The binder covers a largely helical face of a bacterial acyl carrier protein, where a small hydrophobic patch lies among charged side chains, most of them acidic. It is a minibinder of 83 residues and reaches this surface with its first and fourth helices.

Target sequence: MSTSDTVRSILVSKVYVEVPINEMDDDAGLRDDFGVDSLGFVELRAQLEDTFGIEIEDDDFNADNFSTIANIVGYVDRVKNGDAVGAPSTAQNT

Starting binder: SRRRLRRLRRLYLVVIAEELGVDEAEKEAVLDEAGDDAERFLEALARLIERSRGQYSPREQRRLAREYERVRESILRRARRAQ

This is the structural model for those sequences.
Amino acid sequence: MSTSDTVRSILVSKVYVEVPINEMDDDAGLRDDFGVDSLGFVELRAQLEDTFGIEIEDDDFNADNFSTIANIVGYVDRVKNGDAVGAPSTAQNT
Amino acid sequence: SRRRLRRLRRLYLVVIAEELGVDEAEKEAVLDEAGDDAERFLEALARLIERSRGQYSPREQRRLAREYERVRESILRRARRAQ
């Protein structure tokens, strides 16, 4: 199961997004297109940490990394591979 | 881990406290009362929401109640898993 498939599963089963998995475009906005709210993003962060065995730093919990499935997958894959994740980004979470 | 659970509780508290319009001192009081105990955290959070109840319409109160239950489910699920 790919990282992307796992993220979609989390969105449906733990964040309760009502969009069918097969209609979840990787580039669609979690907030604007899937209706994820601030509590949902907190749950998503926790689920990603639990599922992938990673620790997400507060500075990385931002719109650049969390806005779309594609961005989340890219972030998770970078952290799992031990890549530097302190690259500057402007955070906007709502 | 205990550190991840403490961080999760703080994150949920930040979201709820912002919605309630409570200040940093009230948030820290919730965390101080809770210590490392998930159920004490949930009790303290519930009291914070209850103290603010009169400021909100019945619709907003129902929304806050649903948010509280989402937080409660998430935290208790993880506390049980840690046993």

All structures and effects on binding described here come from computer prediction, not from laboratory measurement. Each mutant carries one edit to the binder and is compared with the parent, the best design up to that point.

## Tyr12 to glutamate

Is glutamate in place of Tyr12 likely to strengthen binding? No, it probably weakens it greatly. In the parent, this helix 1 tyrosine rests on the target's Leu39 and Val42 and hydrogen-bonds to its Glu43. The mutant cannot be placed reliably, but losing the ring and bringing a negative charge near Glu43 could both hurt.

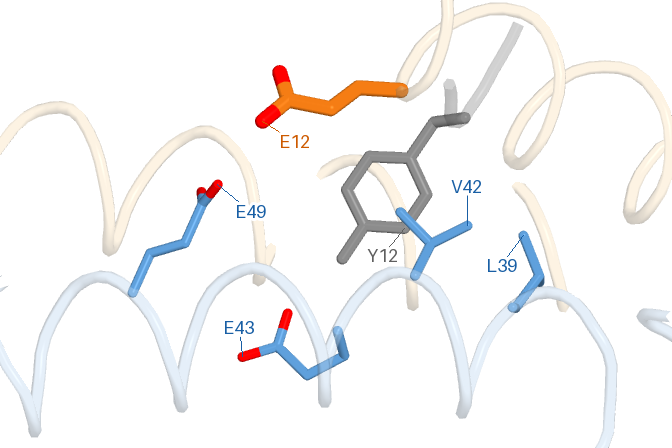
Glutamate (orange) replaces Tyr12 (gray) near the target's Leu39, Val42 and Glu43 (blue), with the mutant laid onto the parent's pose. Here and below, any dashes link polar atoms that lie close in one sampled model; some don't hold up in repeat predictions, and the text doesn't count them.

## Arg7 to tryptophan

Does tryptophan in place of Arg7 favour or disfavour binding? It is predicted to disfavour it strongly. From helix 1, the arginine forms salt bridges with the target's Glu49 and Glu55 while lying against its Arg45, a like charge. No dependable pose emerges for the mutant; a bulky, mostly nonpolar ring may suit this charged area poorly.

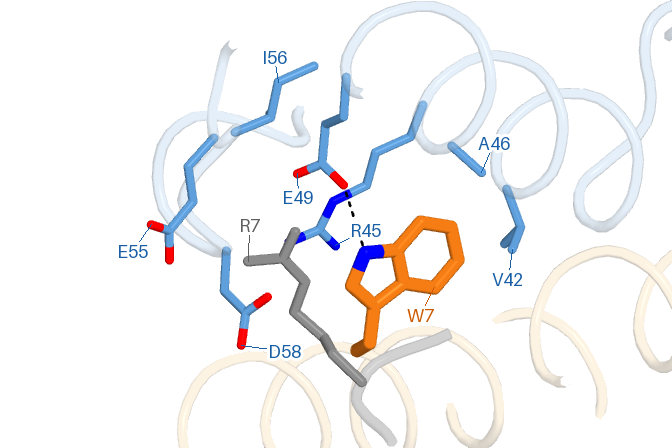
Tryptophan replaces Arg7 near the target's Arg45, Glu49 and Glu55.

## Arg3 to asparagine

With asparagine in place of Arg3, does the binder attach better than before? No, it is expected to attach about as before. A salt bridge from the start of helix 1 to the target's Glu55 disappears, and asparagine finds no lasting partner. Exposed ion pairs often contribute little, and this one seems dispensable.

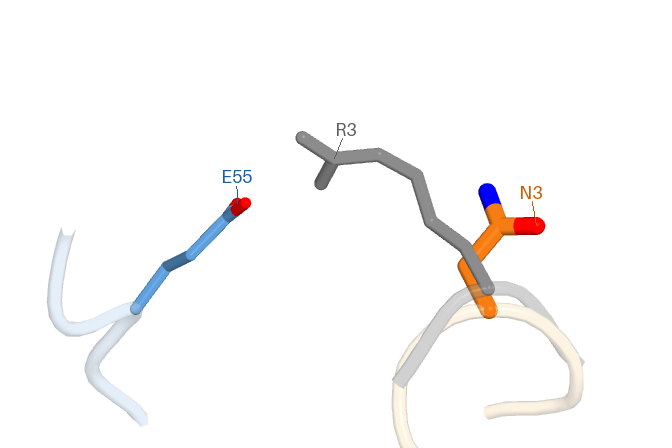
Asparagine replaces Arg3 near the target's Glu55.

## Arg70 to leucine

Is leucine in place of Arg70 likely to tighten binding? No, it probably loosens it. This helix 4 arginine pairs with the target's Asp37 and leans on its Leu39. Leucine gives up both and touches the target's Tyr16 instead, apparently a poor exchange.

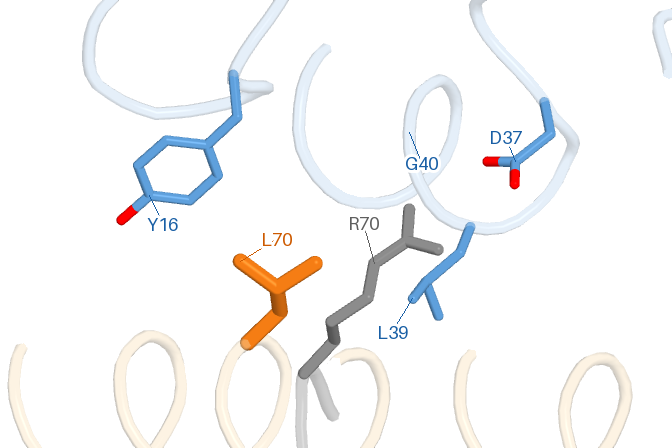
Leucine replaces Arg70 near the target's Tyr16, Asp37 and Leu39.

## Val15 to asparagine

Does asparagine in place of Val15 help or hinder binding? It is predicted to hinder it severely. Valine, on helix 1, sits against the target's Ser38 and Leu39. The mutant's position is uncertain, but an amide pressed against leucine would lose hydrogen bonds to water with little in return.

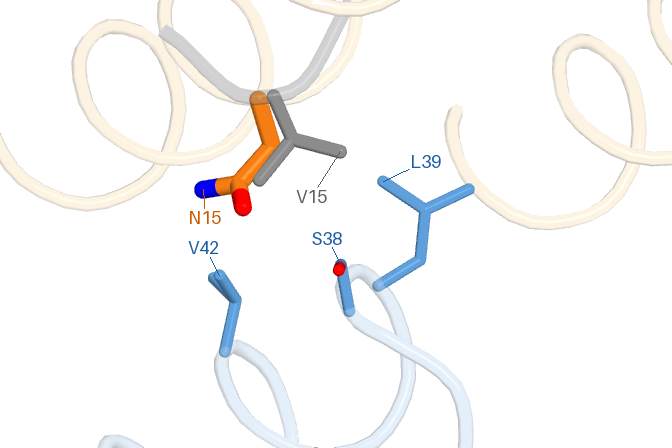
Asparagine replaces Val15 near the target's Ser38, Leu39 and Val42.

## Val15 to serine

Does the binder hold on better with serine in place of Val15? No, it is expected to hold far less well. Again no trustworthy pose replaces valine's fit against the target's Ser38 and Leu39. Serine is small, so crowding is an unlikely cause; the loss of nonpolar surface is more plausible.

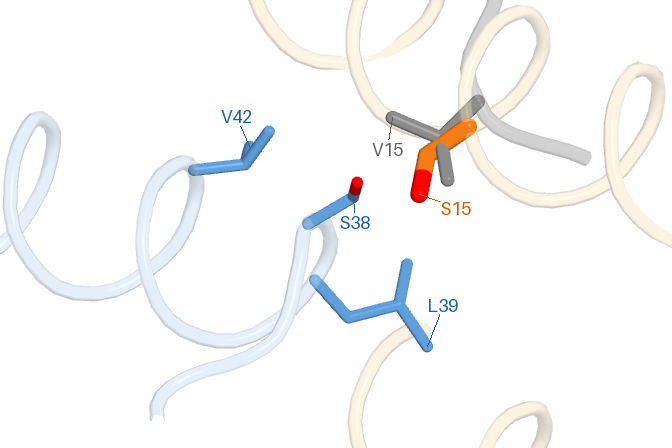
Serine replaces Val15 near the target's Ser38, Leu39 and Val42.

## Glu73 to aspartate

Is aspartate in place of Glu73 likely to strengthen binding? No, it is probably neutral. The helix 4 glutamate only grazes the target's Tyr16, and the shorter aspartate makes no consistent contact. There seems to be little to lose here.

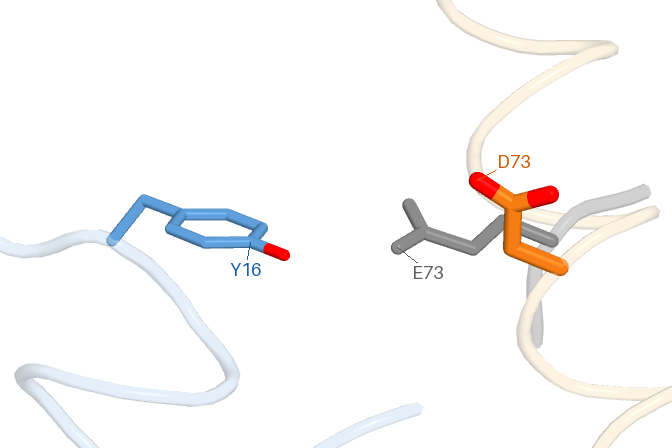
Aspartate replaces Glu73 near the target's Tyr16.

## Leu11 to isoleucine

Does isoleucine in place of Leu11 favour or disfavour binding? The prediction is that it disfavours it. Both side chains reach from helix 1 to the target's Val42 and Arg45. Elsewhere, the binder's Arg7 stops resting on Arg45, while its Arg78 gains contact with the target's Ala46. Branching next to the backbone may shift the fit, though the contacts give no clear explanation.

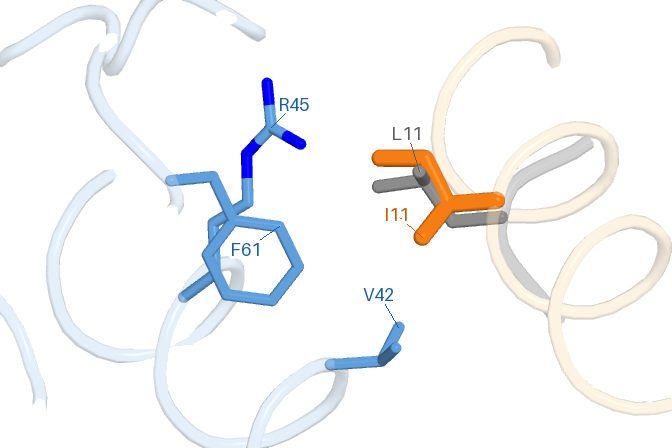
Isoleucine replaces Leu11 near the target's Val42, Arg45 and Phe61.

## Leu8 to tyrosine

With tyrosine in place of Leu8, does the binder attach better? No, it is predicted to attach much less well. Tyrosine keeps this helix 1 position's contact with the target's Ala46 and adds a hydrogen bond to its Glu49, but the binder's Arg7 comes away from the target's Arg45. The larger ring may disturb its neighbours, although these changes hardly account for so large a loss.

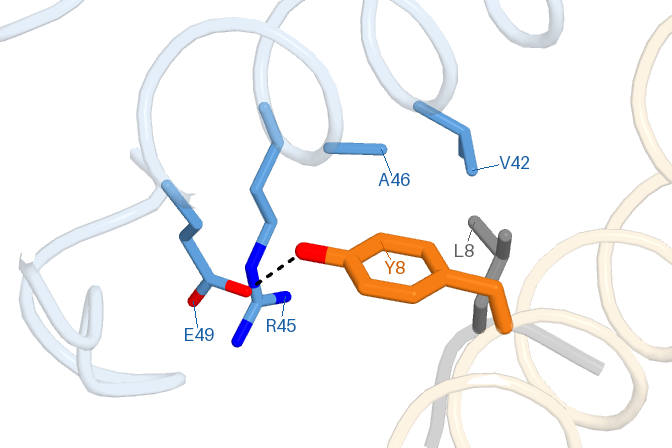
Tyrosine replaces Leu8 near the target's Arg45, Ala46 and Glu49.

## Arg70 to glutamine

Is glutamine in place of Arg70 likely to improve binding? No, it probably weakens it. The salt bridge to the target's Asp37 goes, and firm contact with its Leu39 fades to a brush. Taken with the leucine mutant, this suggests that arginine's combination of reach and positive charge matters.

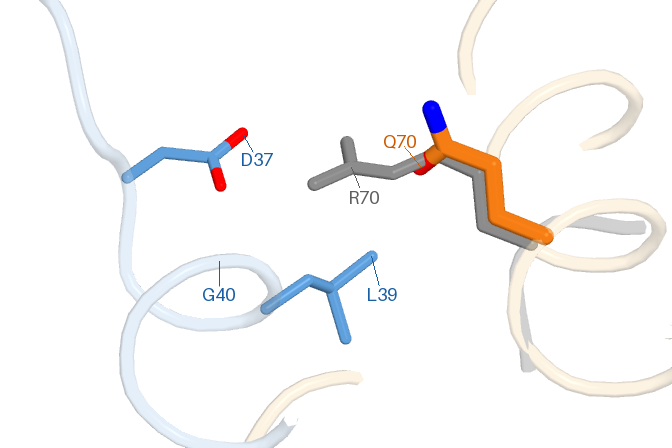
Glutamine replaces Arg70 near the target's Asp37, Leu39 and Gly40.

## Arg78 to histidine

Does histidine in place of Arg78 favour or disfavour binding? It is predicted to favour it, and this mutant becomes the parent. Arginine, on helix 4, forms salt bridges with the target's Glu43 and Asp50. Histidine instead hydrogen-bonds to Glu43 and settles against the target's Ala46. A compact ring offering both polar and packing contacts may be worth more than two ion pairs made by a flexible chain.

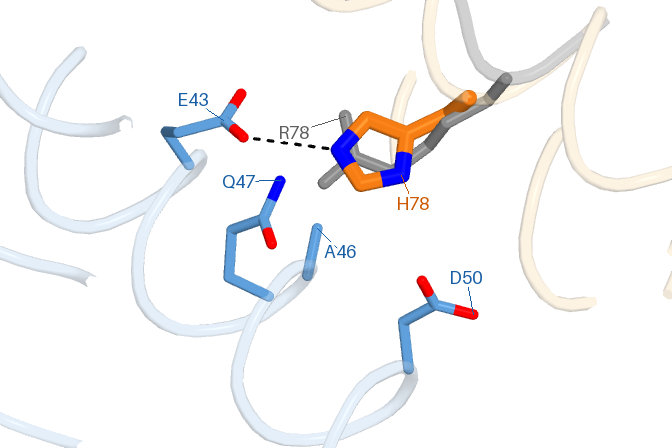
Histidine replaces Arg78 near the target's Glu43, Ala46 and Asp50.

## Arg7 to histidine

Does the binder grip better with histidine in place of Arg7? No, its predicted grip is about the same, so arginine stays. The salt bridges to the target's Glu49 and Glu55 give way to hydrogen bonds with its Arg45 and Asp58. Unlike tryptophan, this smaller, more polar ring seems to make up for what is lost.

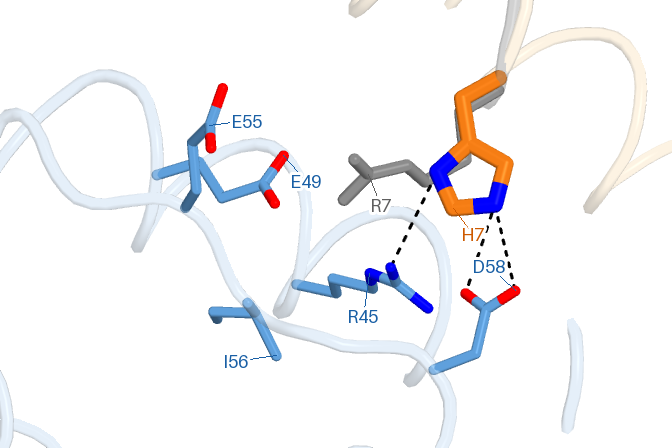
Histidine replaces Arg7 near the target's Arg45, Glu49, Glu55 and Asp58.

## Val15 to tyrosine

Is tyrosine in place of Val15 likely to strengthen binding? No, it probably weakens it sharply. Tyrosine still meets the target's Ser38 and Leu39, but the binder's Arg7 loses its salt bridge to the target's Glu55, and its Arg77 moves away from the target's Lys14. The ring may force the binder to shift. Together, the edits here point to a need for a small, nonpolar side chain.

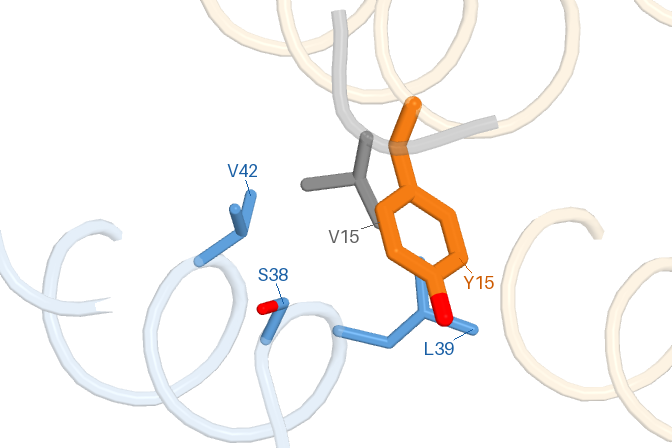
Tyrosine replaces Val15 near the target's Ser38, Leu39 and Val42.

## Leu11 to aspartate

Does aspartate in place of Leu11 help or hinder binding? It is predicted to help, and the new parent carries both Asp11 and His78. Aspartate retains contact with the target's Val42 and forms a salt bridge with its Arg45, which leucine merely lies against. The binder's His78 also gains a hydrogen bond to the target's Asp50. These gains seem to outweigh two new approaches of like charges: Asp11 to the target's Asp58, and the binder's Arg10 to Arg45.

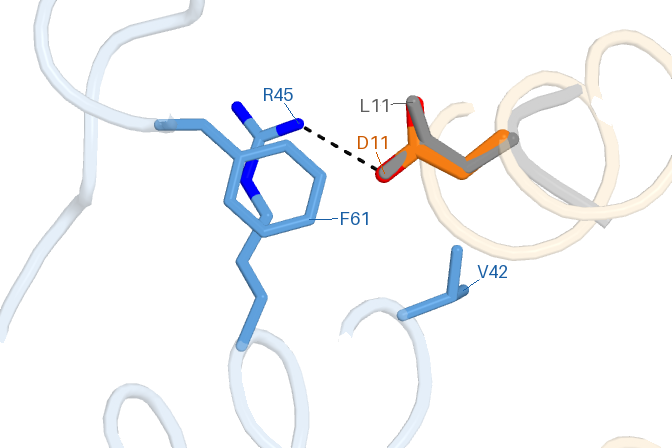
Aspartate replaces Leu11 near the target's Val42, Arg45 and Phe61.

## Val71 to tryptophan

With tryptophan in place of Val71, does the binder attach better? No, it is expected to attach far less well. Either side chain reaches from helix 4 to the target's Leu39. With tryptophan, however, the binder's Arg70 loses both Leu39 and the target's Asp37, and its His78 loses the hydrogen bond to the target's Glu43. The extra bulk probably props the helix away.

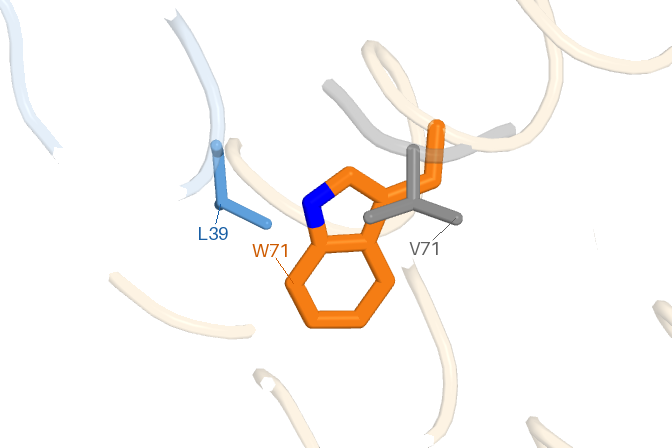
Tryptophan replaces Val71 near the target's Leu39.

## Asp11 to tryptophan

Is tryptophan in place of Asp11 likely to tighten binding? No, it is probably neutral, and aspartate stays. The salt bridge disappears, but the ring spreads across the target's Val42, Arg45, Ala46 and Glu49, while the binder's Arg7 and Arg10 draw back from Arg45. Broad packing can apparently stand in for the charge pair.

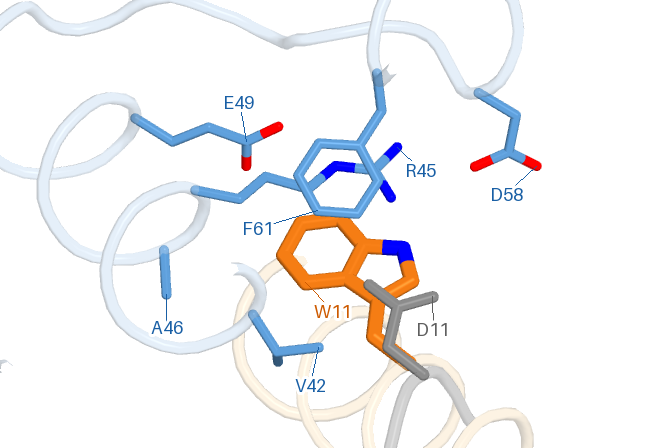
Tryptophan replaces Asp11 near the target's Val42, Arg45, Ala46 and Glu49.

## His78 to glutamine

Does glutamine in place of His78 favour or disfavour binding? It is predicted to disfavour it. In the current parent, histidine hydrogen-bonds to the target's Glu43 and Asp50 and rests on its Ala46 and Gln47. Glutamine only skims these residues, which suggests that the ring's shape matters as well as its polarity.

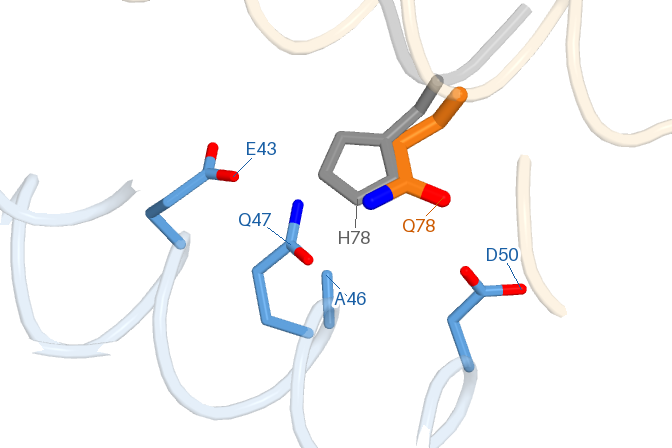
Glutamine replaces His78 near the target's Glu43, Ala46, Gln47 and Asp50.

## What this surface asks of a binder

The best design has histidine in place of Arg78 and aspartate in place of Leu11. It is predicted to bind far better than the starting design, with a confidently modelled interface.

Final binder: SRRRLRRLRRDYLVVIAEELGVDEAEKEAVLDEAGDDAERFLEALARLIERSRGQYSPREQRRLAREYERVRESILRHARRAQ

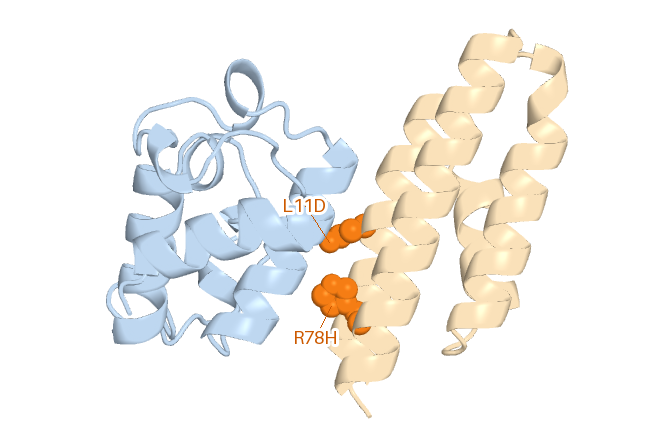
The final complex shows the target in pale blue, the binder in pale orange and the side chains that differ from the start as orange spheres.

The predictions favour a close fit around the target's Leu39 and Val42, supplied by the binder's Tyr12 and the small, nonpolar Val15 and Val71. Around that centre, they favour arginine at binder position 70 for the target's Asp37, and histidine at 78 for its Glu43, Ala46 and Asp50. Beside the target's Arg45, binder position 11 does best with aspartate's charge or tryptophan's broad packing, while position 7 accepts arginine or histidine. The edits at binder positions 3 and 73 make little predicted difference.

The modelled outcomes argue against large rings at binder positions 7, 8, 15 and 71, small polar side chains at 15, glutamate at 12, isoleucine at 11, glutamine at 78, and giving up the long, positively charged side chain at 70.